# A helical minibinder on a sheet lined with aromatic residues

The surface that the binder covered was a stretch of beta sheet, rich in exposed aromatic side chains, dotted with basic ones and bordered by loops. It belonged to a DUF2690 domain-containing protein from Amycolatopsis vastitatis. The binder was a helical miniprotein of 85 residues.

Target sequence: MSHLNSGGDWSEAYVELRYSLKCHTAWARLSNAYGPDPGNFTGGYALIHRNSDLKQYRCDLVDAAENTSCYTAMVYDKDPITSSAYGFDHDWKLRHWVKAWTSPY

Starting binder: QSPLERLTIFLINLTQDLLNAGTSFIYKNKLSKKTARQVMQAVKKIIEELWQAAKAGKVSSDFEAYRKSVLAAAKKRFEEIEKNN

The two are predicted to dock like this:
Amino acid sequence: MSHLNSGGDWSEAYVELRYSLKCHTAWARLSNAYGPDPGNFTGGYALIHRNSDLKQYRCDLVDAAENTSCYTAMVYDKDPITSSAYGFDHDWKLRHWVKAWTSPY
Amino acid sequence: QSPLERLTIFLINLTQDLLNAGTSFIYKNKLSKKTARQVMQAVKKIIEELWQAAKAGKVSSDFEAYRKSVLAAAKKRFEEIEKNN
């Protein structure tokens, strides 16, 4: 898992690369994130990204809450295929966008 | 770094730049909730289009020029959204 940040300003939100060894699939989960706020900020989102062909699925944060989450659909990523998870959020306390990604797996 | 890794890192950074451009536009122009949501929906659509372009091999190797053109086009789209609301 990777905590979201911008220039060392760390958010409580984090992104995970999740995988099924049985199914050889991966997906992204964005957790402990801020949803869209009443002041016009959209919710953040996560991407599962297959590194070989750039296939992606996205999940959007839709609940207007200080602690919300989403997860994406799965991509097939049996070795040697690898995937990475990317997370983006507008942290209400930091008042700017933060991001993180996971190493390929 | 492979060329594909460089492209991916570039697009991740441009994604954050686009997200910040959208929220900066919203704050500077004091947009309504409705209009602000439309701006950020446009940002997410632009980001999706960037990844489709990368997949199609259509992202310019001149990353600095490409970034500038994408951010300028995004700002023009934000201005159109504001005008229509």

Every structure and every change in binding came from a computational model, and none was measured.

At the start, the binder's first helix laid I12, T15, L19 and T23 across a patch centred on target F88 and W97. From the second helix, K44 formed a salt bridge with target D60, and W51 rested against target H49 and Q56. Each round added mutations to the parent, meaning the best design so far.

## Round 1: N13E, N20F and I26S

Together, N13E, N20F and I26S were predicted to weaken binding greatly, and the model found no reliable pose. In the parent's first helix, N20 had hydrogen-bonded to the backbone of target W97, while N13 and I26 only grazed the target. A phenylalanine side chain cannot make that bond, a plausible cost, though it was not tested alone. The parent stayed.

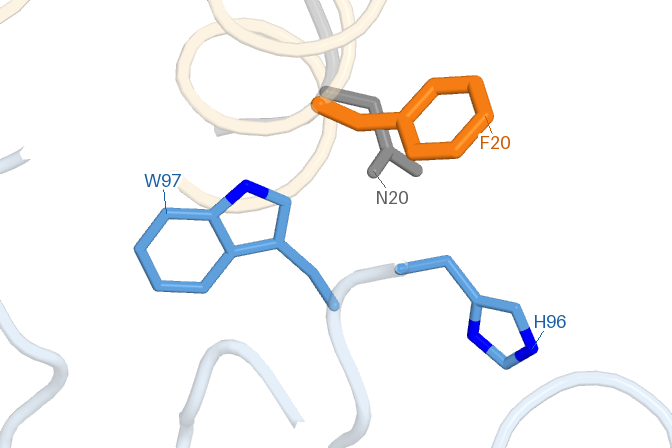
N20F beside target H96 and W97, with the old side chain gray, the new one orange and target residues blue. Here and below, any dashes link polar atoms that lie close in one sampled model; only those that persist from model to model count as bonds in the text.

## Round 2: L19K, L31K and K33R

With L19K, L31K and K33R, predicted binding was far weaker. Binder L19 had nestled among target Y45, F88 and W97, whereas the other two positions were peripheral. No convincing complex emerged, perhaps because burying a charged lysine there would cost it its surrounding water.

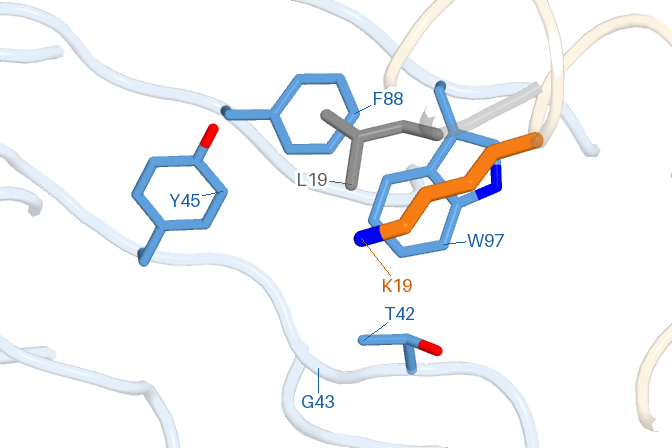
L19K among target Y45, F88 and W97.

## Round 3: I26L, K44I and K55Y

The variant carrying I26L, K44I and K55Y was expected to be a much weaker binder, and its placement was uncertain. Binder I26 and K55 had made only glancing contact. K44, besides its salt bridge, had hydrogen-bonded to target T42 and the G43 backbone. Isoleucine could supply none of those bonds, but its share of the blame was unclear.

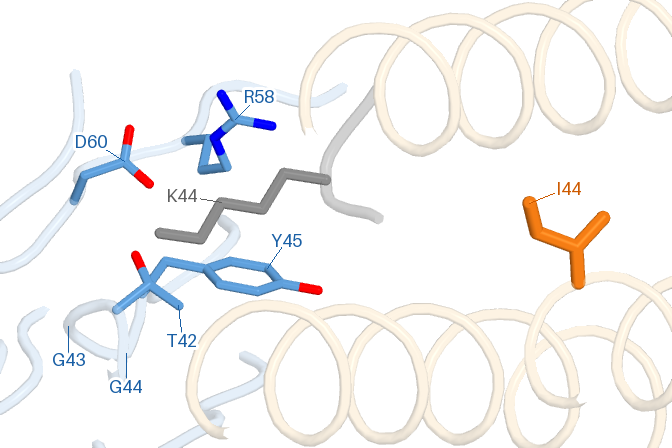
K44I laid onto the parent's pose, near target T42, G43 and D60.

## Round 4: Y27F, K44L and A54W

Y27F, K44L and A54W were predicted to be harmless but brought no gain, so the parent was kept. Binder L44 lost the lysine's polar bonds and simply leaned on target T42. Further along the second helix, W54 reached target H49 and L54, while binder F27 remained marginal. Either the lysine's bonds were dispensable, or the new packing made up for them.

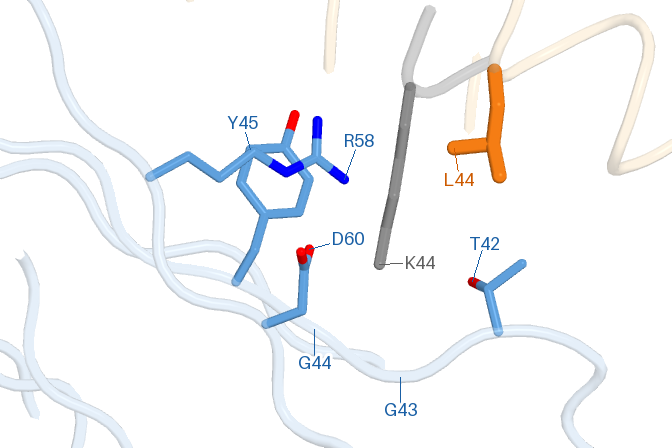
K44L beside target T42, Y45 and D60.

## Round 5: T15F and W51L

Pairing T15F with W51L was expected to reduce affinity sharply, and left no trustworthy pose. Binder T15 had sat against target F88, where a bulky ring may not have fitted. Meanwhile, leucine may have been too small to replace the binder's tryptophan across target H49 and Q56.

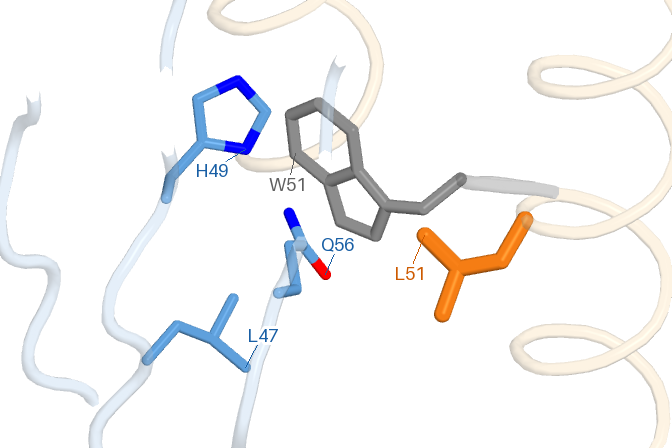
W51L near target L47, H49 and Q56.

## Round 6: T8H and I12D

T8H and I12D were predicted to be very harmful, and the binder could not be placed with confidence. Its T8 had only brushed the target, but I12 had fitted against target Y86, F88, K99 and W101. A short, charged aspartate was probably a poor partner for so aromatic a patch, even with a lysine nearby.

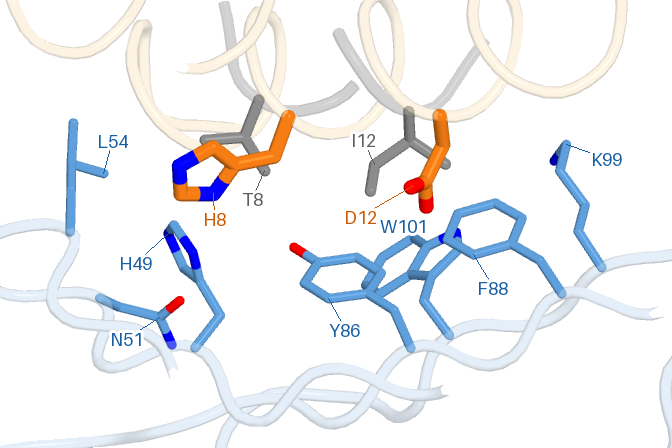
I12D and T8H with target H49, Y86, F88 and W101.

## Round 7: Y27L, M40D and E48Y

Predicted binding was much weaker after Y27L, M40D and E48Y, with no dependable structure to inspect. Of these binder positions, only M40 had been firmly engaged, reaching from the second helix to target T42 and W97. Trading its flexible, nonpolar chain for a carboxylate may have spoiled that packing.

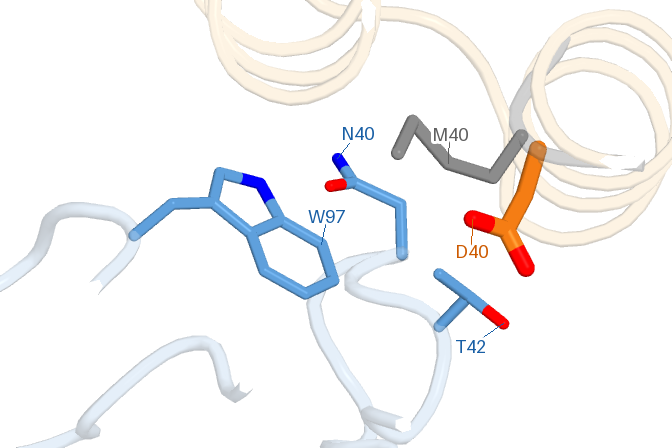
M40D laid onto the parent's pose, near target N40, T42 and W97.

## Round 8: N13R and K44R

N13R and K44R were predicted to weaken binding severely, and no pose was credible. Binder N13 had lain near target K99, so arginine might have brought charge repulsion. At binder position 44 the charge was conserved, but arginine's broader tip may not have suited the space by target T42 and D60.

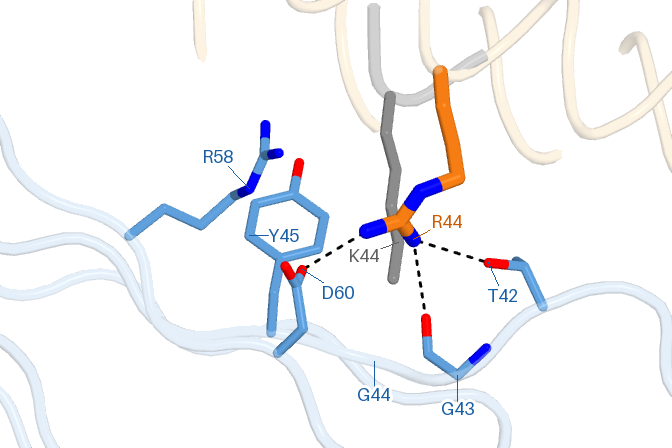
K44R near target T42, R58 and D60.

## Round 9: S32D, K44I and I47Q

The combination of S32D, K44I and I47Q was expected to reduce affinity greatly, and the binding mode was unresolved. Binder S32, in a loop, had skimmed target N40, and binder I47 had skimmed target Y45. Both variants containing K44I had now fared far worse than the one with leucine. Isoleucine's branching near the backbone might have been awkward in this helix, although the accompanying mutations could equally have been responsible.

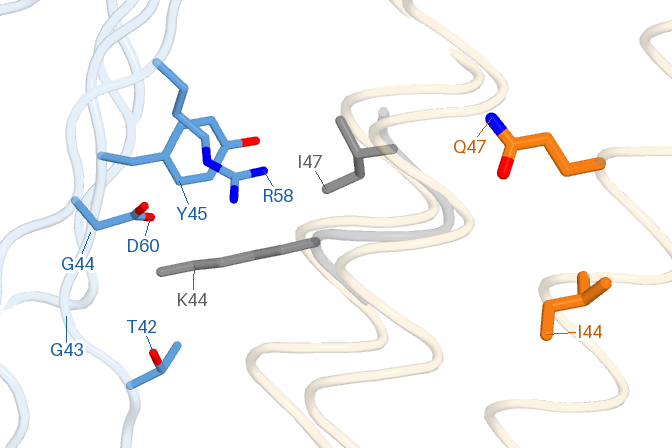
K44I and I47Q laid onto the parent's pose, near target T42, Y45 and D60.

## Round 10: I12V and T23M

I12V with T23M gave what was expected to be a far weaker binder, without a reliable pose. Valine shortened the first helix's reach toward target Y86, F88 and W101. Methionine added length where threonine had already met target F41 and W97. A gap at one site or crowding at the other could have explained the result.

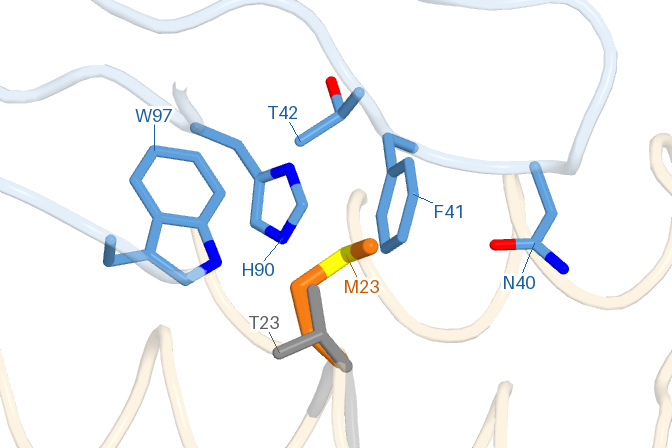
T23M laid onto the parent's pose, near target F41, H90 and W97.

## Round 11: K44M and E48D

K44M and E48D were expected to enhance affinity, and both entered a new parent. On the second helix, M44 gave up the lysine's polar bonds and lay against target Y45 and R58. Binder D48 formed a salt bridge with that same arginine, which the longer glutamate had hardly touched. The mutations may have cooperated, removing a positive charge near R58 and placing a negative one more favorably.

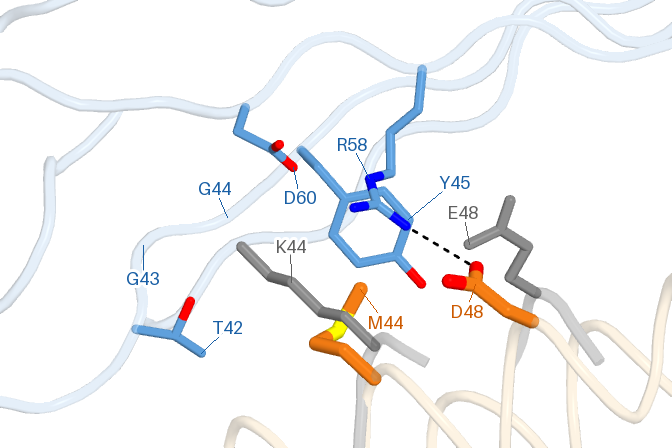
K44M and E48D beside target Y45, R58 and D60.

## Round 12: Q16H, Q41K and S69A

With Q16H, Q41K and S69A, predicted binding was stronger, and all three were carried forward. Binder H16 kept glutamine's hydrogen bond to the target W97 backbone, lost the one to K99, and spread its ring over W97, V98 and K99. Binder positions 41 and 69 had no lasting contact before or after. The broader packing was thus the visible explanation, though indirect effects of the other two remained possible.

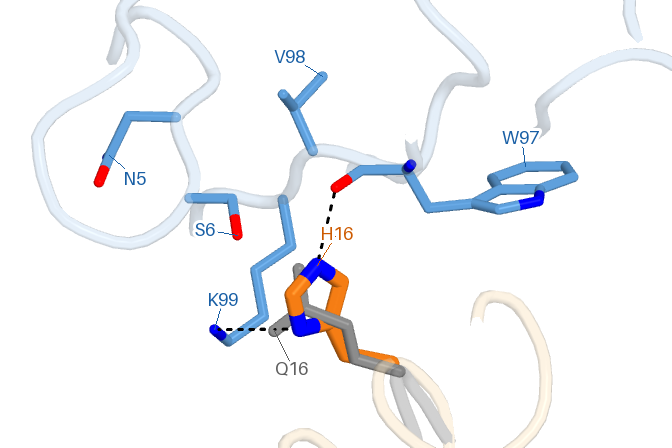
Q16H alongside target W97, V98 and K99.

## Round 13: L19F and M44F

L19F and M44F were predicted to be strongly harmful, and were dropped. Binder F19 touched target Y45 and W97 but lost leucine's contact with F88 and its backbone hydrogen bond to W97. Neighbouring binder N20 also lost its bond to that tryptophan. Although F44 added contact with target T42, the larger rings seemed to have nudged the first helix out of position.

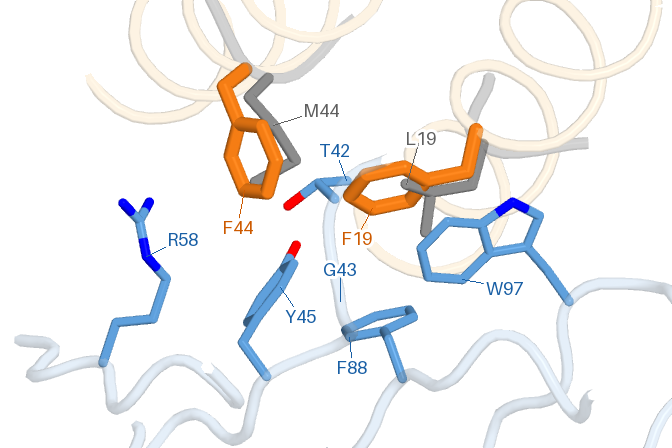
L19F and M44F among target T42, Y45, F88 and W97.

## Round 14: I12F and Y27E

I12F and Y27E were expected to reduce affinity steeply, and the model could not settle on a complex. Phenylalanine may have overfilled the site by target Y86, F88 and W101. In this parent, binder Y27 also hydrogen-bonded to target H90, which the shorter glutamate might not have reached.

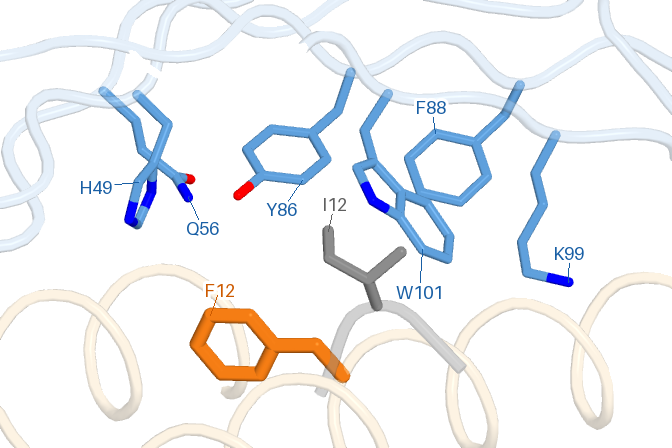
I12F laid onto the parent's pose, near target Y86, F88 and W101.

## Round 15: T15E and R37A

T15E and R37A were predicted to strengthen binding, and this variant became the parent. Binder E15 retained threonine's contact with target F88 while adding packing and a hydrogen bond to Y45. Glutamate seemed suited to both jobs, with a nonpolar stem for the rings and a tip able to accept a bond from tyrosine. R37A removed a faint contact with target N40, and its contribution was not isolated.

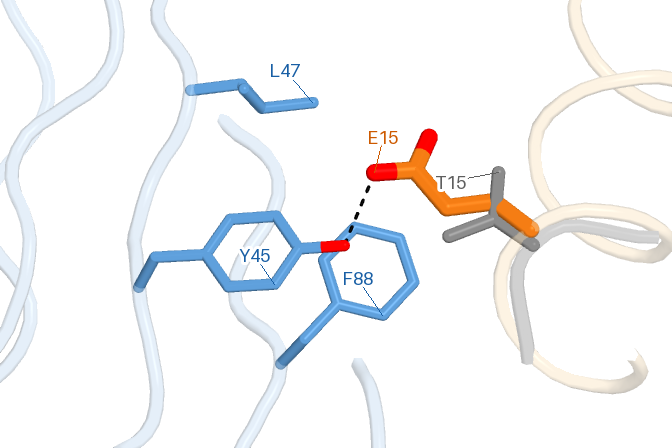
T15E beside target Y45, L47 and F88.

## Round 16: T8L and E15L

Predicted binding became far weaker with T8L and E15L. Binder position 8 met target H49 with either side chain. L15 still touched target F88 but lost both the hydrogen bond and the packing with Y45, and binder H16 lost a bond it had made to target K99 in the parent. This suggested that hydrophobicity alone was not enough at position 15.

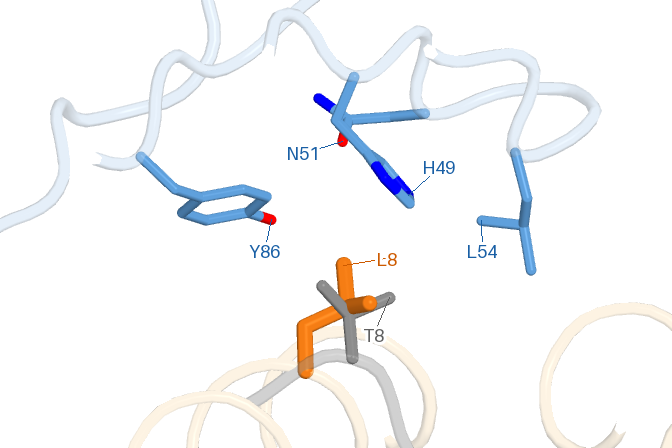
T8L near target H49, L54 and Y86.

## Round 17: H16G and A69S

H16G and A69S left predicted binding about the same, and the parent was retained. Binder position 69, on the third helix, stayed out of contact. Glycine gave up histidine's packing and hydrogen bonds with target W97 and K99. The contacts did not explain why this cost so little, and the result cautioned against crediting histidine alone for round 12.

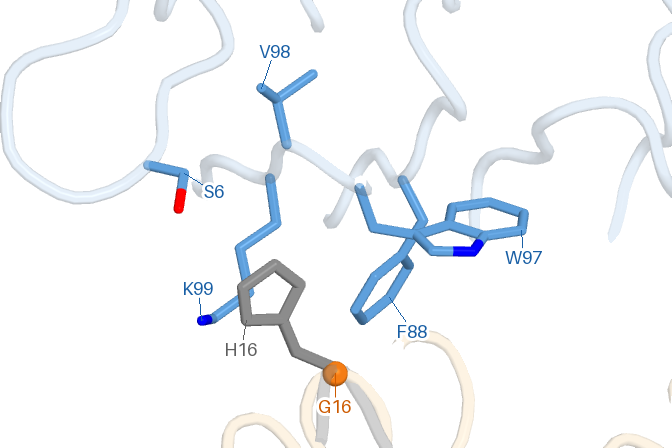
H16G near target F88, W97 and K99.

## Round 18: E15D and L19I

E15D and L19I were predicted to weaken binding drastically, leaving no convincing pose. Aspartate kept the charge but may have fallen short of target Y45. Isoleucine kept leucine's size but offered a different shape to target Y45, F88 and W97. Chemical similarity was apparently insufficient at one or both positions.

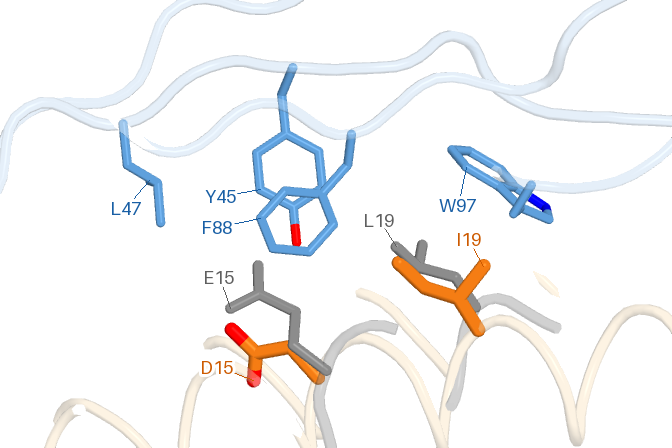
L19I and E15D among target Y45, F88 and W97.

## Round 19: L4F and K33V

The variant with L4F and K33V was expected to be a weaker binder, and was set aside. Binder F4 met target S52 and L54 just as leucine had. V33 gained contact with target F41, while binder Y27 lost contact with target R95. These shifts offered no clear explanation.

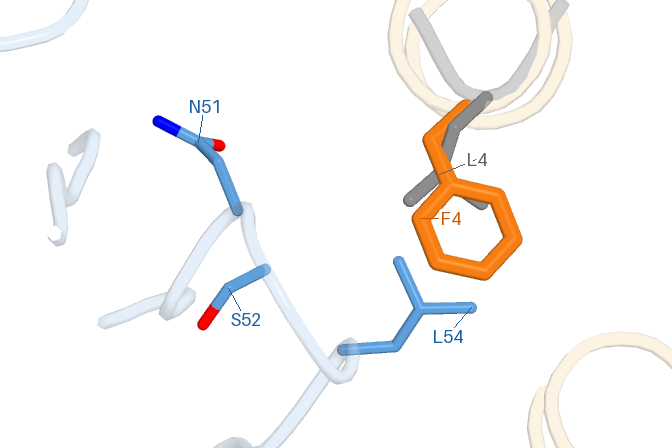
L4F beside target N51, S52 and L54.

## The final design: T15E, Q16H, R37A, Q41K, K44M, E48D and S69A

The best design overall came from round 15 and included the mutations of rounds 11 and 12. Its predicted binding was far stronger than that of the starting binder, and its interface was modelled with confidence.

Final binder: QSPLERLTIFLINLEHDLLNAGTSFIYKNKLSKKTAAQVMKAVMKIIDELWQAAKAGKVSSDFEAYRKAVLAAAKKRFEEIEKNN

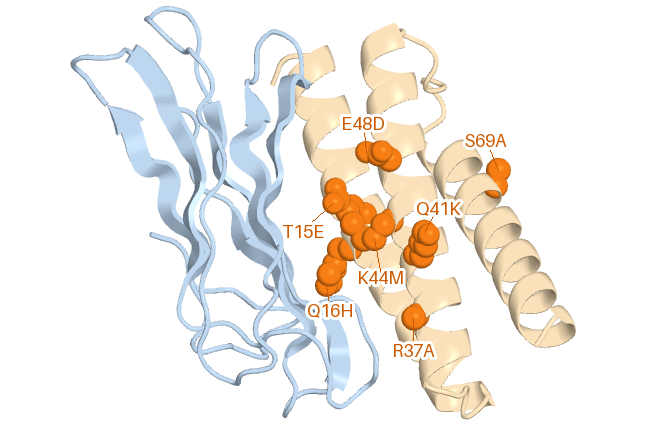
The whole final complex, with the target pale blue, the binder pale orange and side chains that differ from the start as orange spheres.

## What this target wanted from a binder

The predictions favored a first helix that fitted medium-sized side chains to the target's aromatic rings: I12 against target Y86, F88 and W101, and L19 against target Y45, F88 and W97. Around these they favored polar residues with suitable reach, namely E15 bonding to target Y45, N20 bonding to the target W97 backbone, and a compact T23. Binder position 16 appeared more forgiving.

On the second helix, the preferred design placed M40 by target W97, M44 by target Y45 and W51 over target H49 and Q56. It also carried D48, although the salt bridge to target R58 was not among the final model's steady contacts.

The predictions disfavored variants that put charge at binder positions 12, 19 or 40, phenylalanine at 12, 15, 19, 20 or 44, or isoleucine or arginine at 44, as well as those that shortened E15 or made it nonpolar. Because mutations always came in groups, each preference remained an inference, but matching shape and reach generally fared better than adding bulk.